# Side-chain swaps in a nanobody against a Streptomyces DUF4352 protein

The target is a DUF4352 domain-containing protein from Streptomyces.

Target sequence: MHARRTALATIVILAAATLTACSEPAQGTAERATTENNSPVSSSPESDAPAADADEQPDTELAVGDTFAYTDGLKVRVDSIGTITRYGEYDTKPDADQTPFRVTFTITNGTKKPYDMDSFGYDAQGATTGGQTESLFVEVDSKQMAGRLAVGRSATFTSEYSIAKSDGKDIVFTMSRTDEAWLESGSFLGDDPNWTGTIK

Starting nanobody, numbered sequentially along the chain: DVQLVESGGGLVQPGGSLRLSCAASGFTINDYIAGWFRQAPGKEREFIGSILPGSDRTFYAVSEKGRFTISRDNSKNTLYLQMNSLRPEDTAVYYCAAKRLYEVGSEPYWGQGTLVTVSS

Co-folded model of the target and the binder:
Amino acid sequence: MHARRTALATIVILAAATLTACSEPAQGTAERATTENNSPVSSSPESDAPAADADEQPDTELAVGDTFAYTDGLKVRVDSIGTITRYGEYDTKPDADQTPFRVTFTITNGTKKPYDMDSFGYDAQGATTGGQTESLFVEVDSKQMAGRLAVGRSATFTSEYSIAKSDGKDIVFTMSRTDEAWLESGSFLGDDPNWTGTIK
Amino acid sequence: DVQLVESGGGLVQPGGSLRLSCAASGFTINDYIAGWFRQAPGKEREFIGSILPGSDRTFYAVSEKGRFTISRDNSKNTLYLQMNSLRPEDTAVYYCAAKRLYEVGSEPYWGQGTLVTVSS
Repeated sequence: MHARRTALATIVILAAATLTACSEPAQGTAERATTENNSPVSSSPESDAPAADADEQPDTELAVGDTFAYTDGLKVRVDSIGTITRYGEYDTKPDADQTPFRVTFTITNGTKKPYDMDSFGYDAQGATTGGQTESLFVEVDSKQMAGRLAVGRSATFTSEYSIAKSDGKDIVFTMSRTDEAWLESGSFLGDDPNWTGTIK
Repeated sequence: DVQLVESGGGLVQPGGSLRLSCAASGFTINDYIAGWFRQAPGKEREFIGSILPGSDRTFYAVSEKGRFTISRDNSKNTLYLQMNSLRPEDTAVYYCAAKRLYEVGSEPYWGQGTLVTVSS
């Protein structure tokens, strides 16, 4: 099946201008975490080697640990993508052919007004296969995103998922904004930020 | 399968009016937030305004308030931009775009653009 090749019959329409247009307007910029190895024995002899992929990544393609800074001052950092090791009595355990994981992320409200957390959407997907995740109900060690974040404050939240083991352990986590001020700016039509990382 | 096609651009005298159309195919435009942008030579793409899915609520960039009107005809699956009191500074390629708000990770769709030239 070649749905993209059928859509490629409209590739004339996909002309380079369309792809270039998809990069604008930008919703914000990436603030990449510095990766330095301070051990006495450096594990990276290629510190002089070009970091080709990192320098060529769009601002909307981030690694775990990076911060996306929206143009209005809101910031999001994915802190970790990790294994779920503790479950409570009522928590959902996935089937044996599933890998459970937790995304931990921090939101900083650098805007000029309180920010309603209900105006964020987020989801996780397999980075290698595009495999669909399922949400898990896990109360232990979780912090559901909710409420309003005051100006200048930060808060850390979690979301919990499972993915088929056949889809691998590489995850992409995506966030979208739907708050009214963001919609009025027109910035919402830029690409959403994505964080890629391996379940650790 | 998904396509946005702008039309209606052309040459117009200062003070004139022009109506642009953006025909959507492969999806229902009313389910998306849709809007208009423009790009003048050598400048960044500029937001003009948008219309919310499932409603007639519109938003406009402050600089364009009062001269431009966005509308949508759901029976034709088409977005419109009515431009009045045109000035030479309005010369640009005009683009429509649409994005699904309530689906995380949705990518925006863009049209190919239509050229508007305002000149005497």

Every structure and binding outcome here is computed by a model, not measured in an experiment.

## Trial 1: V104->I/P108->D

Compared with the starting baseline, does V104->I/P108->D in CDR3 improve binding?

Prediction: No, binding declines.

The binder's V104 rests against target G121, Y122, D123, T174 and M175, and its P108 against target L189. With both swaps, the model finds no reliable placement. A charge beside a leucine may be unwelcome, but neither swap can be blamed alone.

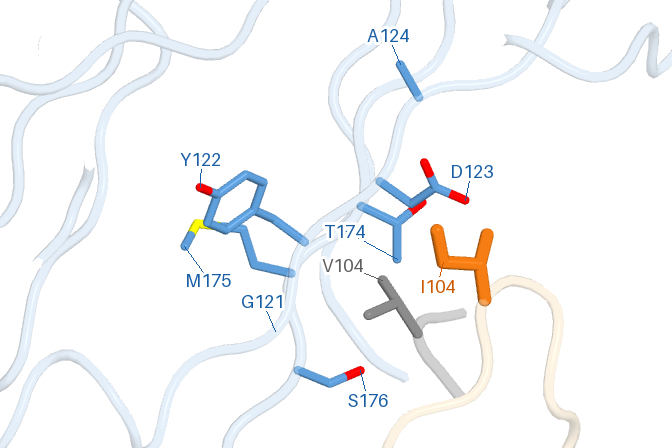
V104->I overlaid on the earlier pose near target Y122, D123 and T174, with the old side chain gray, the new one orange and target residues blue. Throughout, dashed lines are the polar contacts of just the one model drawn; a bond that most other predictions lack is treated as absent in the text.

## Trial 2: S50->L/K99->L

Should we prioritize S50->L/K99->L when choosing binders to make?

Prediction: No, deprioritize it; modelled binding falls.

In CDR2, S50 only grazes target L183 and F188. In CDR3, K99 forms a salt bridge with target D192 and hydrogen bonds to the backbone of F188 and G190. Leucine can do neither, which may be why this double variant has no dependable pose.

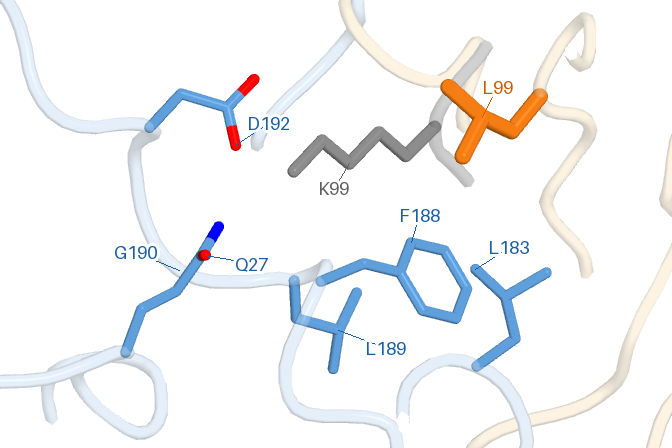
K99->L beside target F188, G190 and D192.

## Trial 3: I33->V/L101->I

Does I33->V/L101->I leave affinity intact?

Prediction: Yes, expected affinity is about the same, and the baseline stands.

Shortening I33 in CDR1 keeps its contact with target F188 but gives up L183. In CDR3, residue 101 keeps target L183 and trades T178 for F188. The pair still covers the same hydrophobic patch, which probably explains the tolerance.

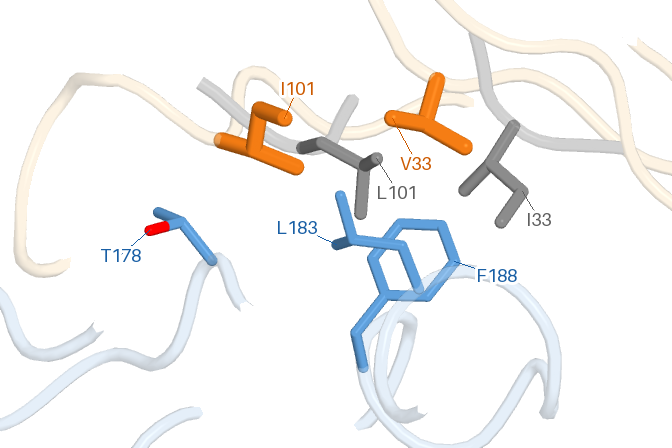
I33->V/L101->I with target T178, L183 and F188.

## Trial 4: I33->L/K99->D

Does the I33->L/K99->D version bind better than the baseline?

Prediction: No, computed binding weakens.

The swap at binder position 33, against target L183 and F188, is conservative. The one at 99 puts a negative charge where lysine pairs with target D192. Repulsion is a reasonable suspect, though the swaps come together and the variant cannot be placed with confidence.

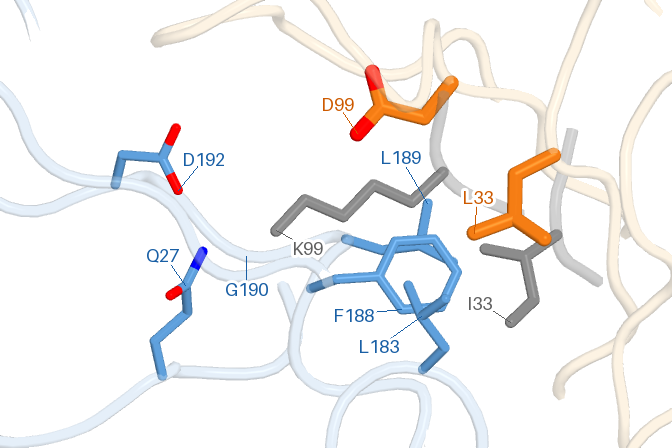
I33->L/K99->D near target L183, F188 and D192.

## Trial 5: F59->V/E103->H

Does F59->V/E103->H deserve priority?

Prediction: Yes, modelled binding rises, and both swaps enter the baseline.

In CDR2, the smaller V59 keeps target helix residues L183 and E184 but leaves E180. In CDR3, residue 103 goes from brushing target S176 to brushing T174. The nanobody shifts, so that its F47 meets target F188, while its Y102 meets target G121 and gains a backbone hydrogen bond to S176. The benefit may come from this reseating, which cannot be assigned to either swap.

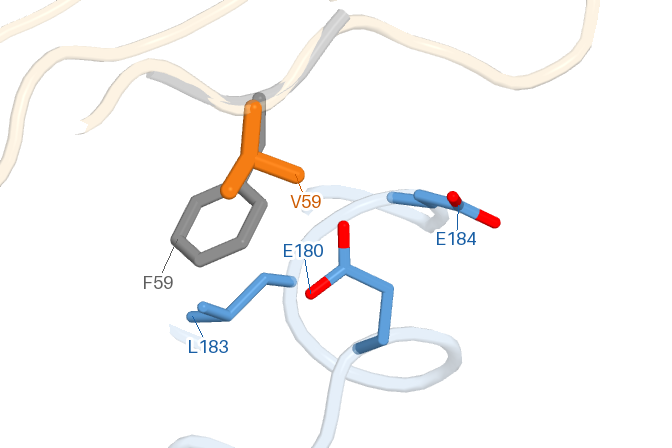
F59->V by target E180, L183 and E184, with the old binder overlaid on the new pose.

## Trial 6: P108->N

Is affinity preserved with P108->N?

Prediction: Yes, predicted affinity holds about level, so the baseline keeps proline.

Asparagine replaces proline's nonpolar contact with target L189 by a hydrogen bond to that residue's backbone. Binder I33 and F47 gain target L183, while binder A97 loses L189. These gains and losses plausibly cancel.

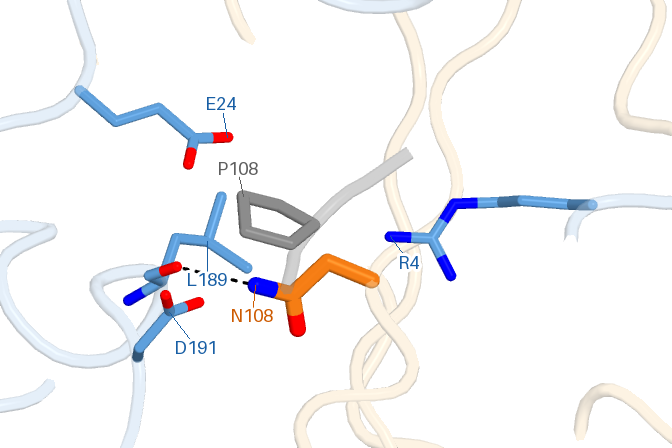
P108->N near target E24, L189 and D191.

## Trial 7: K99->Y

Set against the baseline, does K99->Y improve binding?

Prediction: No, computed binding declines sharply.

Here the binder's lysine changes alone, and no convincing complex emerges. Tyrosine has a hydroxyl but is bulky and uncharged. It probably cannot stand in for a flexible, positive side chain that reaches both target D192 and the backbone of F188 and G190.

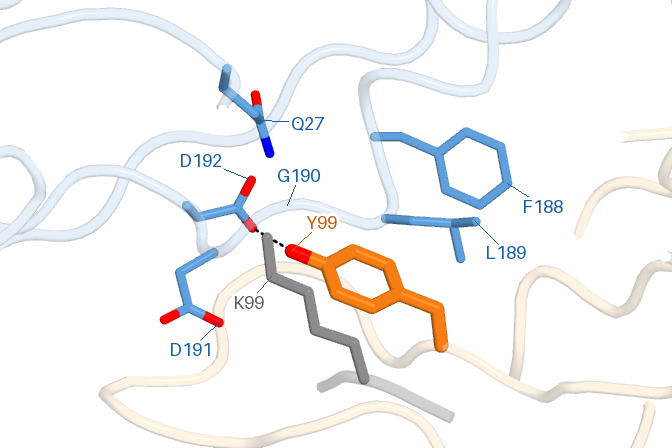
K99->Y among target F188, L189, G190 and D192.

## Trial 8: V104->R

Should V104->R move up our list of binders to make?

Prediction: Yes, expected binding rises greatly, and R104 joins the baseline.

In the current pose, the binder's valine touches target Q125 and V172. Arginine keeps V172 and reaches further across the target's strands, lying against N194, forming a salt bridge with E61 and hydrogen bonding to T196. Its backbone also bonds to T174. A long side chain with a charged tip seems to suit this largely polar surface, even though binder R57 loses its salt bridge to target E180.

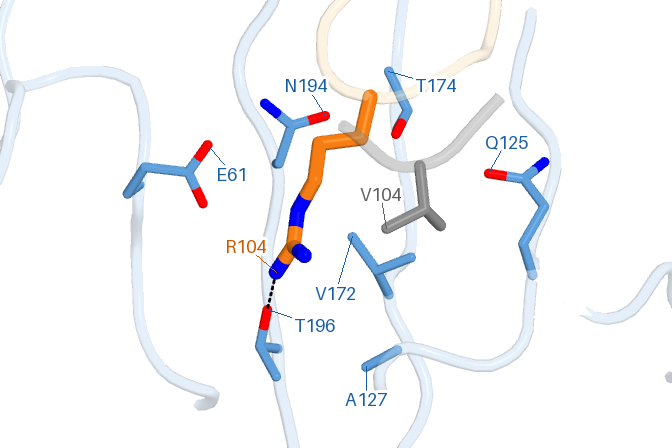
V104->R with target E61, V172, T174, N194 and T196.

## Trial 9: P108->N

On this baseline, does P108->N leave affinity unchanged?

Prediction: No, modelled affinity increases, and N108 is carried forward.

The binder's proline touches target E24 and L189. Asparagine again bonds to the L189 backbone, but now also nestles against that residue. The pose shifts, and binder E107 no longer sits close to the like-charged target D191. Both changes may help, and the contrast with trial 6 shows that a swap's value depends on the rest of the binder.

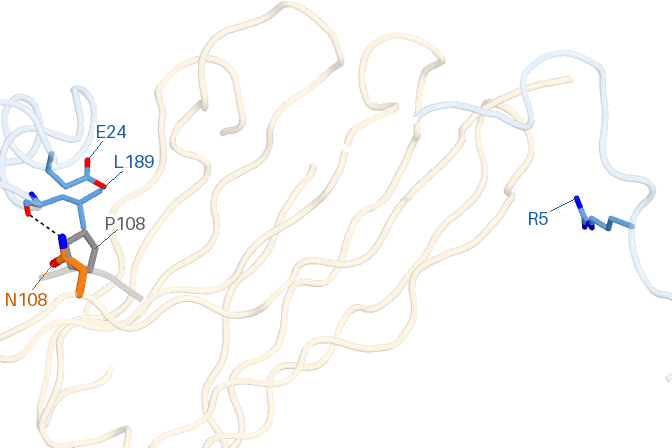
P108->N beside target R5, E24 and L189.

## Trial 10: S50->Y

Does the S50->Y version improve on the baseline's binding?

Prediction: No, predicted binding is far weaker.

The binder's serine hardly reaches target L183, whereas tyrosine presses against both L183 and F188. But the nanobody moves, and its Y102 and R104 lose backbone hydrogen bonds to target Q125 and T174, respectively. Added bulk in CDR2 may pull CDR3 out of its fit along the strands.

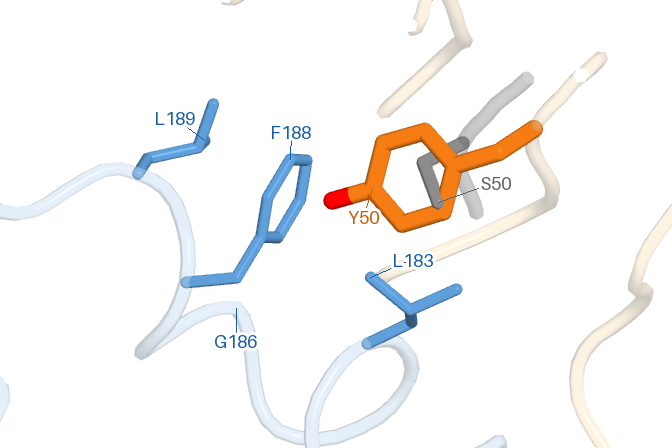
S50->Y near target L183, G186 and F188.

## Trial 11: L101->I/R104->S

Is L101->I/R104->S one to prioritize?

Prediction: No, computed binding falls steeply.

Binder residue 101 touches target S176 either way. Serine at 104 keeps target V172 and bonds to Q125, but gives up E61, N194 and the backbone bond to T174 as the pose shifts. Given trial 8, losing arginine's reach is the likelier cause, though this pair does not isolate it.

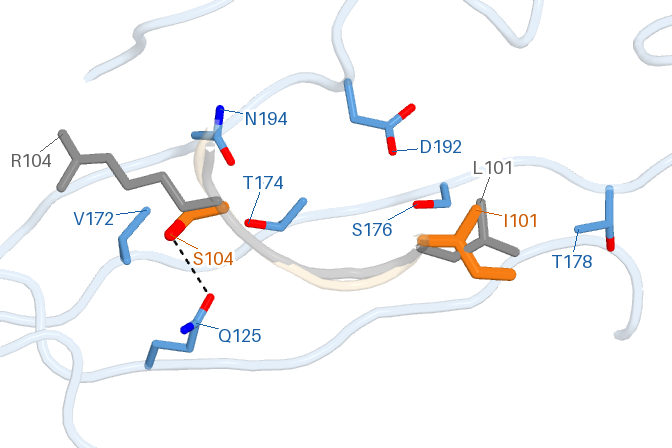
L101->I/R104->S with target Q125, V172, S176 and N194.

## Trial 12: H103->T

Does affinity stay intact with H103->T?

Prediction: Yes, expected affinity is much the same, and the baseline keeps histidine.

Both side chains only skim target Q125 and T174. Binder Y102 loses its backbone bond to target Q125, and binder R104 its salt bridge to target E61, which suggests that neither link is essential.

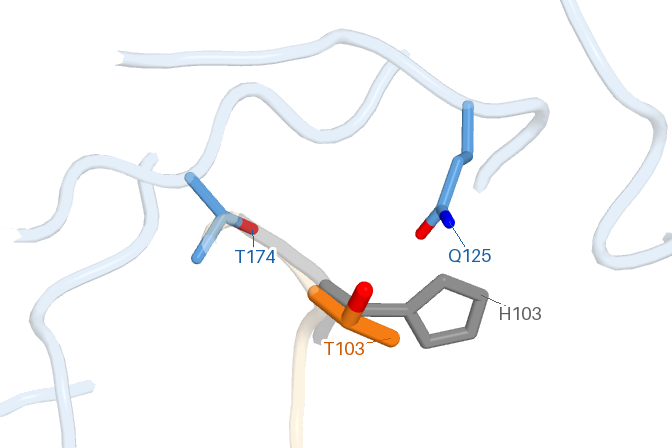
H103->T next to target Q125 and T174.

## Trial 13: Y102->Q

Does Y102->Q in CDR3 bind better than the baseline?

Prediction: No, modelled binding declines by a wide margin.

Glutamine retains tyrosine's contacts with target G121, Y122 and S176. What disappears is backbone hydrogen bonding, from binder residues 102, 104 and 62 to target Q125, T174 and E184, respectively. The rigid ring may brace the binder in a way that flexible glutamine cannot.

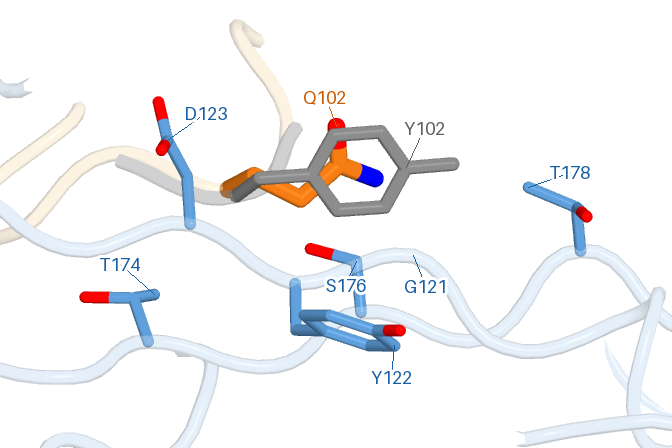
Y102->Q by target G121, Y122 and S176.

## Trial 14: R57->V/H103->V

Should we favor R57->V/H103->V when picking what to make?

Prediction: Yes, predicted binding rises, and the baseline takes both swaps.

In CDR2, residue 57 makes no lasting target contact before or after, and binder residue 103 still only brushes target Q125 and T174. Binder R104 exchanges its salt bridge to target E61 for a hydrogen bond to the A127 backbone. The contacts do not clearly explain the gain or tell us which swap supplies it.

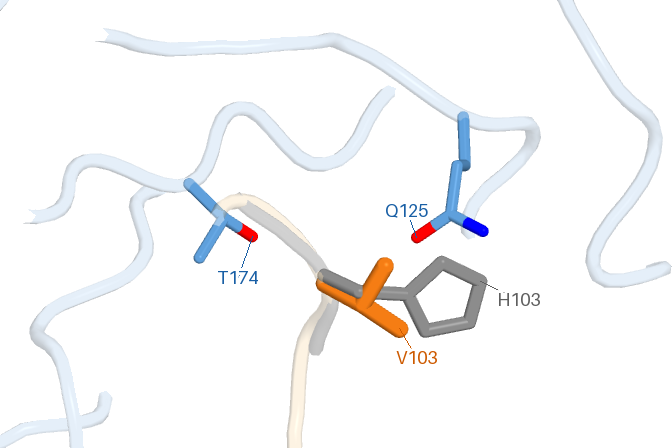
H103->V alongside target Q125 and T174.

## Trial 15: Y102->Q/R104->F

Does Y102->Q/R104->F leave affinity intact?

Prediction: No, computed affinity drops severely.

In the baseline, these CDR3 residues span the target's strands, Y102 at G121, Y122 and S176, and R104 at V172, T174 and N194. The variant has no trustworthy pose. Y102->Q is already costly alone in trial 13, and phenylalanine may add to the harm because it cannot make arginine's hydrogen bond to target A127.

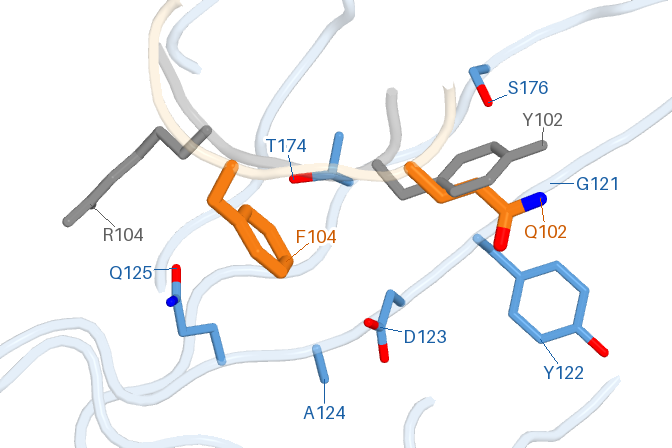
Y102->Q/R104->F near target Y122, Q125, T174 and S176.

## Trial 16: K99->N/N108->Q

Relative to the baseline, does K99->N/N108->Q improve binding?

Prediction: No, expected binding is much poorer.

Binder K99 and N108 hold the target backbone from F188 to G190, with K99 also pairing with target D192. After the swaps, the model cannot settle on a complex. Losing length and charge at 99 fits the earlier lysine replacements, though the longer amide at 108 may contribute.

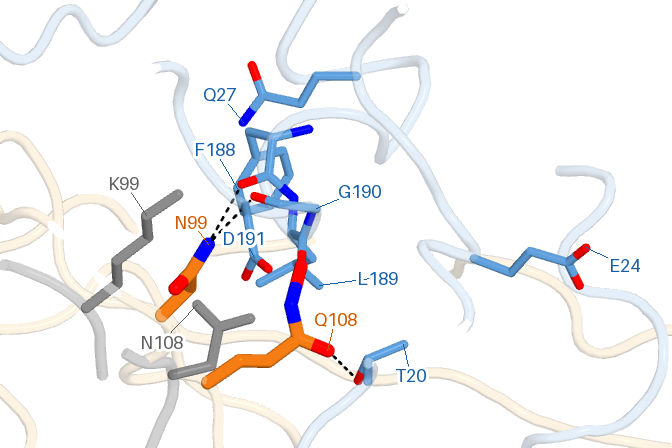
K99->N/N108->Q with target F188, L189 and G190.

## What this target wants from a binder

The best design carries R57->V/F59->V/E103->V/V104->R/P108->N. It has a confidently modelled interface and is predicted to bind far better than the starting nanobody.

Final sequence: DVQLVESGGGLVQPGGSLRLSCAASGFTINDYIAGWFRQAPGKEREFIGSILPGSDVTVYAVSEKGRFTISRDNSKNTLYLQMNSLRPEDTAVYYCAAKRLYVRGSENYWGQGTLVTVSS

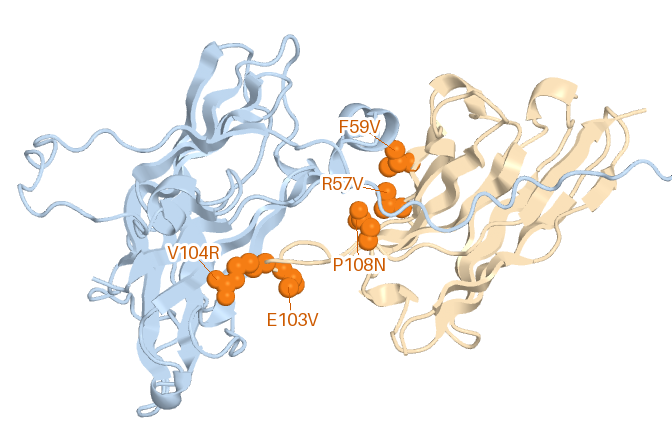
The final complex, with the target pale blue, the binder pale orange and side chains that differ from the start as orange spheres.

At the target stretch from F188 to D192, the predictions favor lysine at binder position 99, offering both a positive charge and hydrogen bonds to the backbone. Asparagine at 108 adds a bond to target L189, though it helps only in the design that already has R104.

Along the target's strands, they favor tyrosine at binder position 102 and the long, hydrogen-bonding arginine at 104. Arginine's advantage appears not to depend on its salt bridge to target E61, which the final design lacks.

Around target L183, F188 and L189, the favored design supplies hydrophobic cover through I33, F37, F47, V59 and W110. Its valines at 57 and 103 help as a pair while making little or no contact.

The predictions argue against replacing the binder's K99, trading Y102 for glutamine, or crowding position 50 with tyrosine. Serine and phenylalanine at 104 also fare poorly, though each appears only alongside another swap. Extra contact at one spot seems a poor bargain when it disturbs how CDR3 lies along the target.